The target is the bacterial protein GrpE.

Target sequence: METLNNSNGVFTEDVQRQNERSAEPVEPEAAVRPEITSVPEPPGELERLAKEKAELQDLLQRRQAEFDNYRRRVERERSDLFEYAAMDSVKALLAVLDDFQRALKVETADKEYARGVEMIYQRFYEALKKLGLEPVSTENPVFNPHIHNAVDVVDTKDHPDQTILEEYQPGYYFKGRLLRPAMVKVANNQ

Starting binder: MSDERSEDIEEIIEVLEEIAKELEKELSDFRGSHHPGKSPEFSRELIEIASSLSYPLFRLKSL

Here is the predicted structure of the unmutated complex.
Amino acid sequence: METLNNSNGVFTEDVQRQNERSAEPVEPEAAVRPEITSVPEPPGELERLAKEKAELQDLLQRRQAEFDNYRRRVERERSDLFEYAAMDSVKALLAVLDDFQRALKVETADKEYARGVEMIYQRFYEALKKLGLEPVSTENPVFNPHIHNAVDVVDTKDHPDQTILEEYQPGYYFKGRLLRPAMVKVANNQ
Amino acid sequence: MSDERSEDIEEIIEVLEEIAKELEKELSDFRGSHHPGKSPEFSRELIEIASSLSYPLFRLKSL
Repeated sequence: METLNNSNGVFTEDVQRQNERSAEPVEPEAAVRPEITSVPEPPGELERLAKEKAELQDLLQRRQAEFDNYRRRVERERSDLFEYAAMDSVKALLAVLDDFQRALKVETADKEYARGVEMIYQRFYEALKKLGLEPVSTENPVFNPHIHNAVDVVDTKDHPDQTILEEYQPGYYFKGRLLRPAMVKVANNQ
Repeated sequence: MSDERSEDIEEIIEVLEEIAKELEKELSDFRGSHHPGKSPEFSRELIEIASSLSYPLFRLKSL
């Protein structure tokens, strides 16, 4: 049952608005649309609309700049993520470098075979250097905790304090970022 | 994704694959050779190197 009302779903609102229609229904003298030219002509309204337009244009330009900045940031971050993932993979290759260096220290009577392995190692190392691998220097004999890790400390008076006495494991950078510090023995002379 | 960075990764993959192939050739030659004085310790180190290449290579190819 729901009678009248119903057409409502449709109506109730209509009715309410139409109570004001005293003005509305009749307006559609559609046929009568003067040229309006006029209509929105008052100088104050034109000035207001021009100001609003300028504000919207300024807002649009700022939004465009914000999108451009965001897009550039996202692209740089994506680029960084790929480089970081490559760095992580290269870090895994450092164990292979260590294994080669350990193998090349093993004494063998077949020197030609050992030389063949050394040549393979050199190709591998040069390829990594071409890609951006660089050794951490220990030629400056002063311990630097930012790039060296003192895994062994020896009390001695034969060297100045914090002198690097031996390199146990090379450290490396990849494309300017430290992958691992060099593991060194350091003099304690206090 | 930068094409230059992808090309860098592809280059190192190609180098590693060539090295792995050369290392397997050296191990095959060693196994087929009967030279007195060969070091079993040296051969063991080479086998470890050869096996240690596959994981990093797989990771690089996954990029």

All structures and outcomes here were computed rather than measured, with each edit's effect inferred from how a model judged the predicted interface.

## Variant 1: positions 9 and 12

I9→V and I12→V made the binder less likely to bind, by the model. Both edits shortened side chains on its first helix. I9 had only grazed target A86, whereas I12 had rested against target A127 and L128. No reliable pose emerged, so lost hydrophobic packing is only a possible explanation. The starting design remained the template, the best sequence so far.

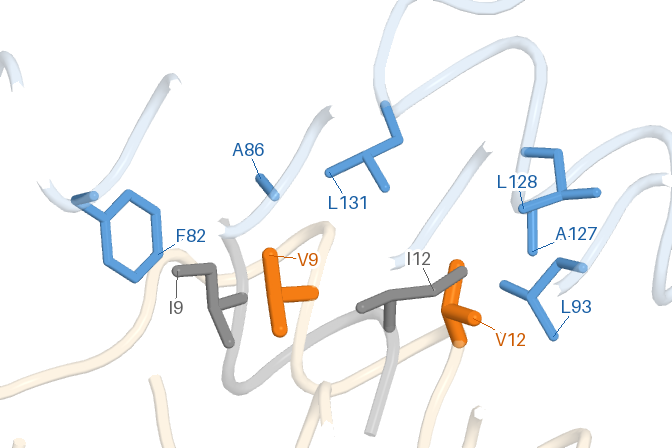
I12→V and I9→V near target A86, A127 and L128, with old side chains in gray, new ones in orange and target residues in blue. The close-ups each come from a single predicted structure, whose polar contacts are dashed; the text goes by what most predictions agree on, which may be fewer bonds.

## Variant 2: positions 26, 30 and 43

With E26→N, F30→H and S43→T, the model rated binding more likely. N26 and H30, on the first helix, still lay against target Y113, although the backbone hydrogen bond from position 26 disappeared. On the second helix, T43 formed a hydrogen bond to Y113 where serine had made no consistent contact. Binder L23 also reached target F100. A tyrosine offers both a ring and a hydroxyl, which may suit these polar neighbours, but no edit was tested alone. This became the template.

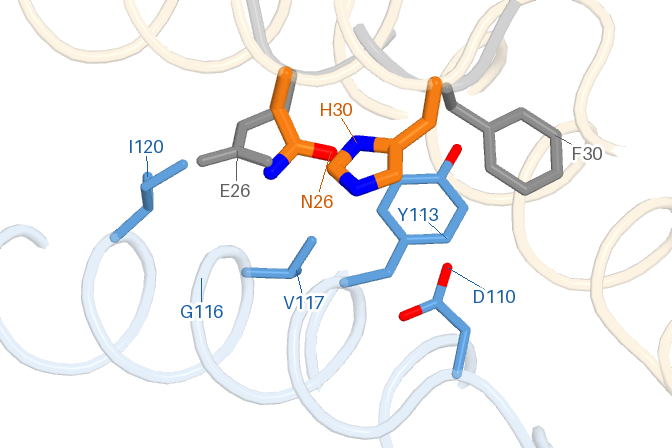
E26→N and F30→H beside target Y113, G116 and V117.

## Variant 3: positions 26 and 45

N26→Y and E45→D left the design less likely to bind in the prediction. Y26 still touched target Y113, but binder T43 lost its hydrogen bond there. On the second helix, D45 kept contact with target A103 and lost the salt bridge to R102, perhaps because aspartate has less reach than glutamate. Neither edit was kept.

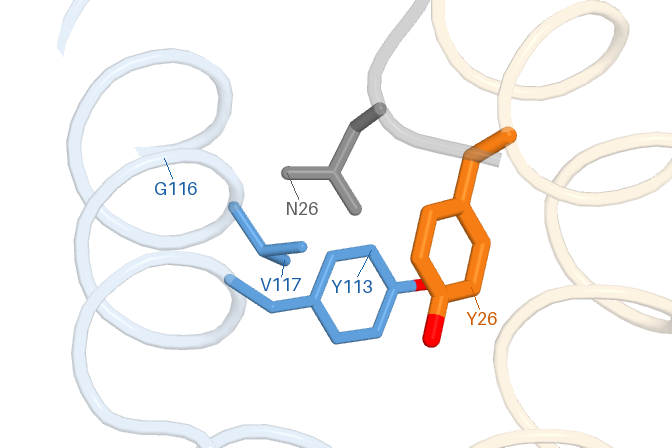
N26→Y beside target Y113, G116 and V117.

## Variant 4: positions 8 and 30

The model judged a variant with D8→V and H30→E far less likely to bind. Binder D8 had touched target L131 and paired with K175, a salt bridge valine cannot make. Glutamate at 30 replaced a ring that had rested on target Y113. Either loss could matter, but there was no dependable pose to inspect. The template stood.

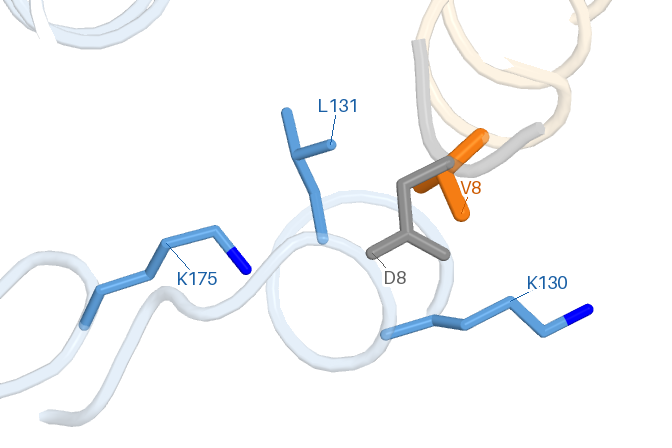
D8→V near target K130, L131 and K175.

## Variant 5: positions 16, 38 and 59

After L16→M, K38→F and R59→E, predicted binding became much less likely. Binder L16 had sat against target L93 and F124, loop residue K38 had brushed target T108, and R59 had formed a salt bridge with target D88. Glutamate at 59 could turn that attraction into repulsion, though the model could not place the variant with confidence. It was discarded.

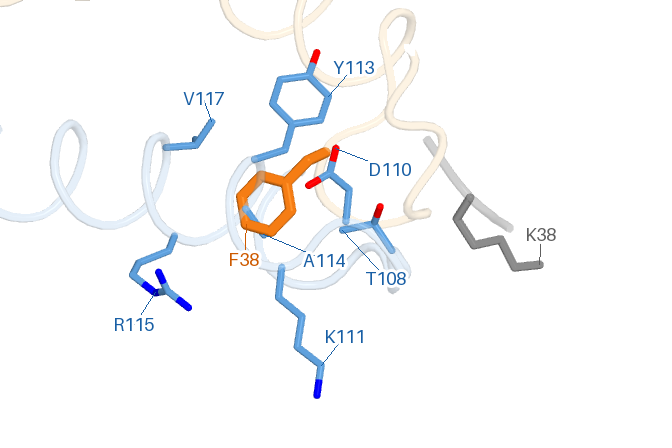
K38→F near target T108, D110 and Y113, with the variant laid onto the earlier design's pose.

## Variant 6: positions 11 and 35

E11→K and H35→Q made the design more likely to bind, according to the model. K11, on the first helix, leaned on target L131 as glutamate had. Loop residue Q35 just reached target D110, where histidine had no lasting contact. Elsewhere, binder S52 gained a hydrogen bond to target D99, while R5 lost one to target S79. These small shifts do not clearly explain the gain. Both edits entered the template.

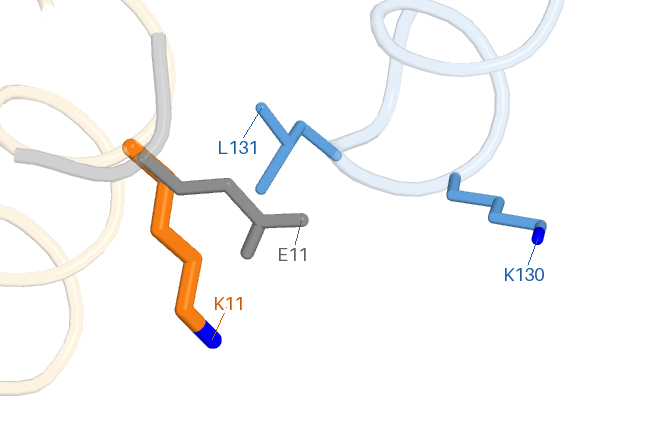
E11→K beside target K130 and L131.

## Variant 7: positions 26, 39 and 60

N26→Q, S39→V and L60→D gave a binder that the model found far less likely to bind. Its pose changed. Q26 made a hydrogen bond to the backbone of target Y113 and reached G116 and I120, while V39 in the loop met target V117. D60, however, lost the contact leucine had made with target S89. Added contacts in a different pose did not amount to a better interface, and the template was retained.

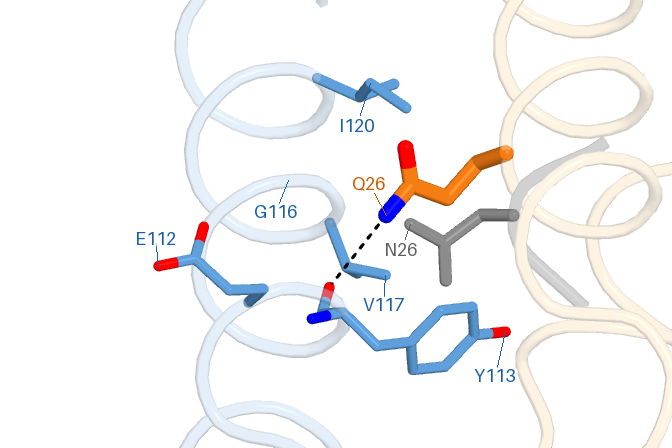
N26→Q among target Y113, G116 and I120.

## Variant 8: positions 9 and 45

Binding was less likely, by the model, with I9→V and E45→I. Binder V9 still grazed target A86 but no longer V90. I45 lay against target R102 and A103 without the charge needed for glutamate's salt bridge. Binder E48 paired with R102 instead, but R44 brought a positive charge close to it, and R5 lost its bridge to target E83. The poorer charge pairing may explain the result. The edits were dropped.

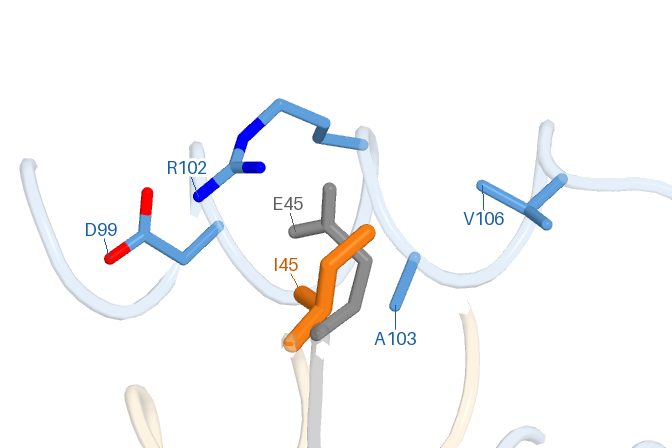
E45→I beside target R102 and A103.

## Variant 9: positions 12, 46 and 63

The combination I12→A, L46→I and L63→K was predicted to be much less likely to bind. All had been hydrophobic contacts: binder I12 with target L93 and L131, L46 with target Y113 and V117, and terminal L63 with target F82, A85 and A86. The edits removed bulk, moved a branch and introduced a charge, respectively. No trustworthy pose was available to separate their effects, and none was kept.

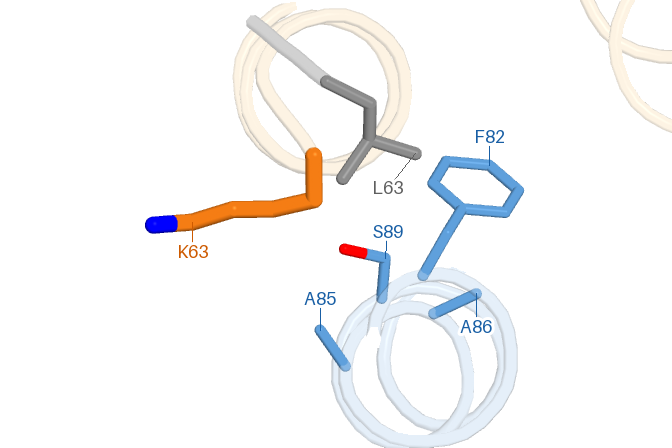
L63→K near target F82, A85 and A86.

## Variant 10: positions 45 and 53

E45→I and L53→M lowered the modelled likelihood of binding. Binder M53 kept target V96 and extended to F124, while I45 added contact with target D99. Yet position 45 again lost its salt bridge to target R102, and binder R5 and D8 lost theirs to target E83 and K175. Every replacement of E45 had broken its bridge and fared worse, suggesting that it mattered, although other edits were always present. The template was unchanged.

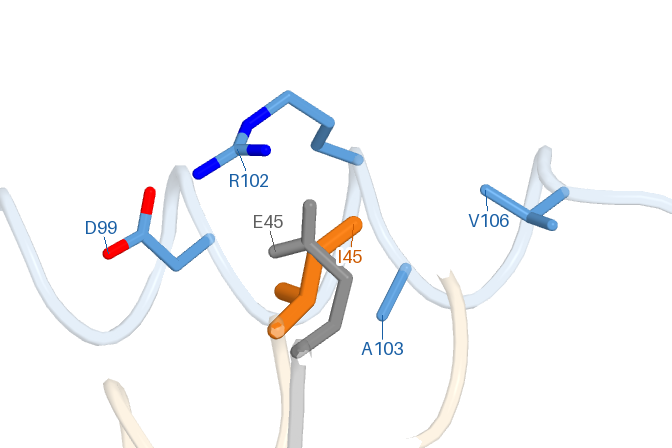
E45→I among target D99, R102 and A103.

## Variant 11: positions 18, 42 and 59

With E18→W, F42→Y and R59→Y, the design was far less likely to bind, by the model. Binder W18 settled against target I120 and R123, and Y59 touched target D88 as well as S89. Y42 kept most of phenylalanine's pocket, including target V106, Y113 and V117, but lost A103. Its hydroxyl may fit poorly in that largely nonpolar space. Binder R5 and E22 also lost their salt bridges. The variant was set aside.

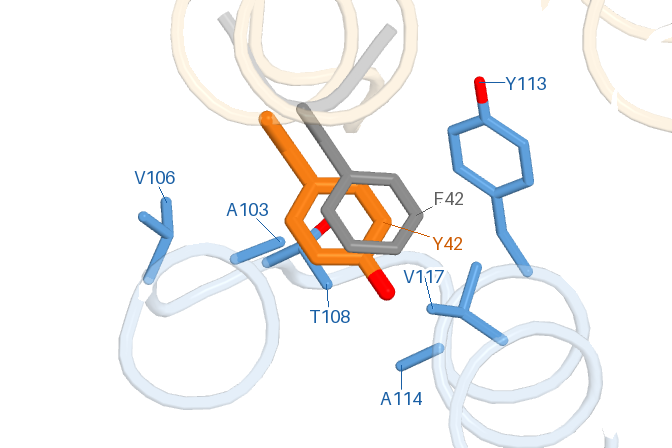
F42→Y among target A103, V106, Y113 and V117.

## Variant 12: positions 22 and 23

E22→L and L23→I left the design about as likely to bind as before, in the model's view. On the first helix, L22 kept contact with target I120 but gave up the salt bridge to R123. I23 stayed on target F100 and also reached I120. The extra packing may have offset the lost bridge, or neither mattered much. The template stayed as it was.

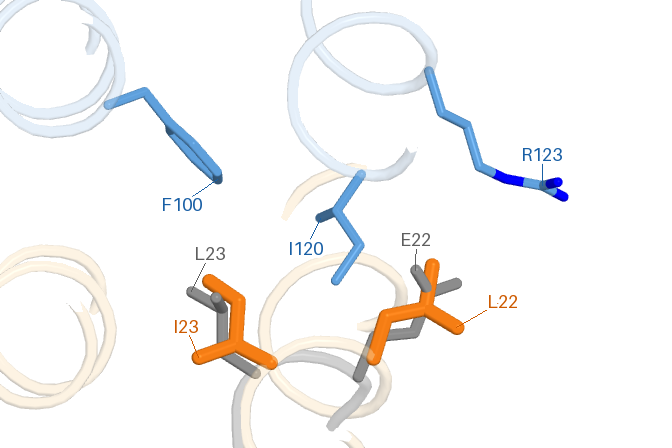
E22→L and L23→I beside target F100, I120 and R123.

## Variant 13: positions 12, 39 and 41

The model rated I12→F, S39→L and E41→W together as much less likely to bind. Binder F12 added target A127 and L128 to its contacts, and W41 spread from target V106 to A103 and T108. L39 made no stable contact. Meanwhile binder R5 and D8 lost their salt bridges, so the larger side chains may have disturbed the seating of the first helix. These edits were not carried forward.

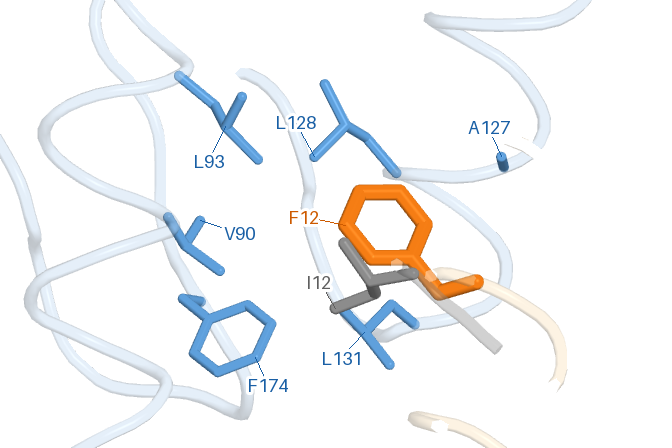
I12→F among target L93, A127, L128 and L131.

## Variant 14: positions 16 and 49

L16→Y and I49→T made predicted binding less likely. Binder Y16 kept target L93 and F124 and added V96. T49 stayed against target D99 and F100, gaining a hydrogen bond to the D99 backbone. Both edits put hydroxyls against a largely hydrophobic surface, a cost that bond may not have repaid. Binder Y55 and L63 also lost contact with target A92 and F82, respectively. The template held.

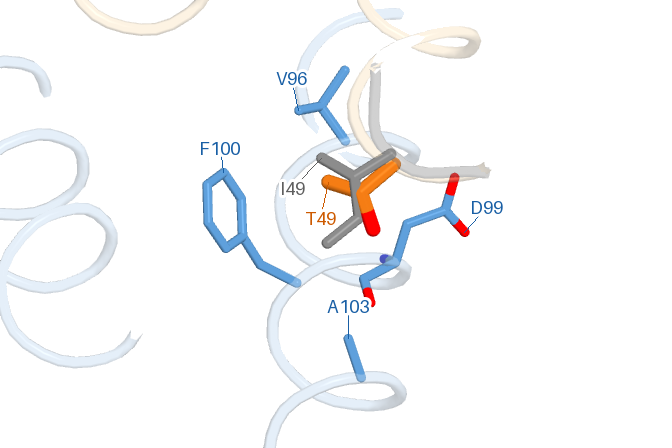
I49→T beside target V96, D99 and F100.

## Variant 15: positions 5, 22 and 26

A variant carrying R5→N, E22→F and N26→L came out far less likely to bind in the model. Binder N5 exchanged the salt bridge with target E83 for contact with F82 and a hydrogen bond to K175, which lost its bridge to binder D8. F22 covered target G116, V117 and I120 but could not pair with R123, and L26 remained on target Y113. Since E22→L had been tolerated alongside L23→I, losing the R123 bridge seems an insufficient explanation. The variant was rejected.

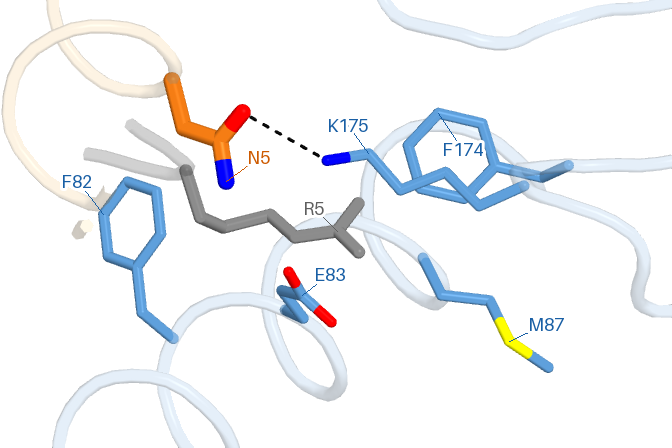
R5→N near target F82, E83 and K175.

## Variant 16: positions 15, 35 and 53

V15→I, Q35→H and L53→W sharply reduced the predicted likelihood of binding. Binder V15 had fitted against target F124 and A127, and L53 against target V96, while Q35 had only skimmed target D110. Enlarging residues on both helices may have crowded the interface, but no convincing pose emerged to confirm it. The template was kept.

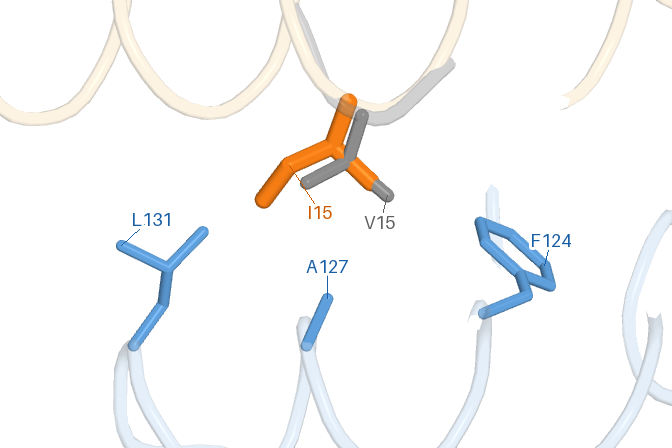
V15→I near target F124, A127 and L131.

## Variant 17: positions 23, 42 and 60

With L23→M, F42→A and L60→E, the model considered binding far less likely. Binder L23 had touched target F100, and L60 target S89. F42 had filled the pocket lined by target A103, V106, T108, Y113, A114 and V117, which alanine would leave mostly empty. That is a plausible cause, though the edits came together and the pose was uncertain. None was adopted.

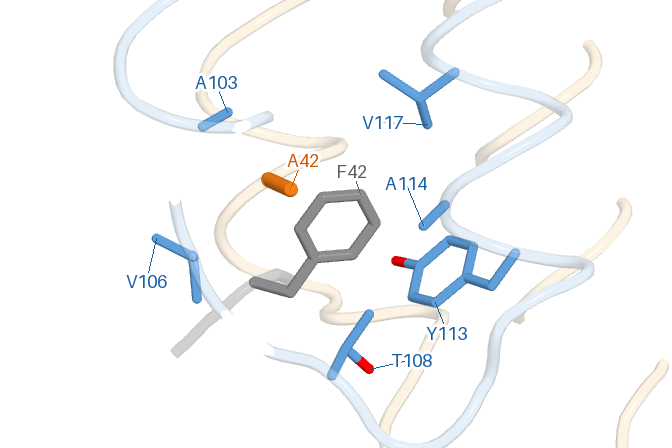
F42→A near target V106, Y113 and V117, with the variant laid onto the earlier design's pose.

## What the predictions favor

The best design was variant 6, carrying E11→K, E26→N, F30→H, H35→Q and S43→T. By the model, it was far more likely to bind than the start, and its interface was confidently predicted.

Final binder: MSDERSEDIEKIIEVLEEIAKELEKNLSDHRGSHQPGKSPEFTRELIEIASSLSYPLFRLKSL

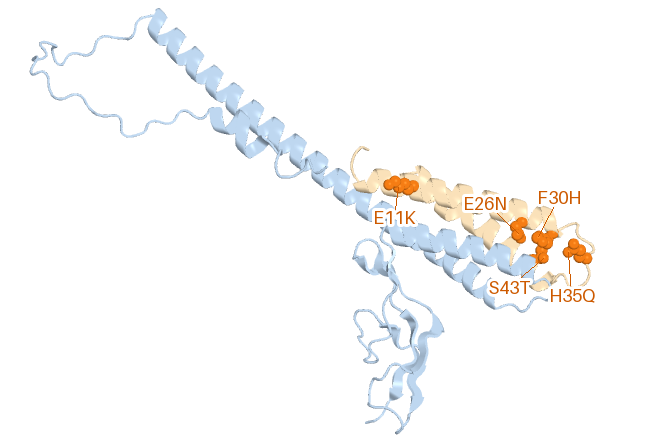
The final complex, with the target in pale blue, the binder in pale orange and side chains that differ from the start as orange spheres.

The predictions favor two helices presenting moderately sized hydrophobic side chains. Binder I12, V15, L16, I19 and L23 covered target L93, F100, I120, F124, A127 and L131. Binder L46, I49, L53, L60 and L63 continued the interface from target V117 through V96 to F82. Phenylalanine at binder position 42 suited the pocket between target V106 and Y113, while polar N26, H30 and T43 surrounded Y113.

Around this core, the predictions favor complementary charges: binder R5 with target E83, D8 with target K175 and E45 with target R102. The pairing of binder E22 with target R123 appeared more negotiable.

Because edits came in groups, the cautions are inferences. The predictions argue against shrinking binder positions 12 or 42, adding bulky rings or hydroxyls to the core, charging positions 60 or 63, and trading the favored salt bridges for extra packing.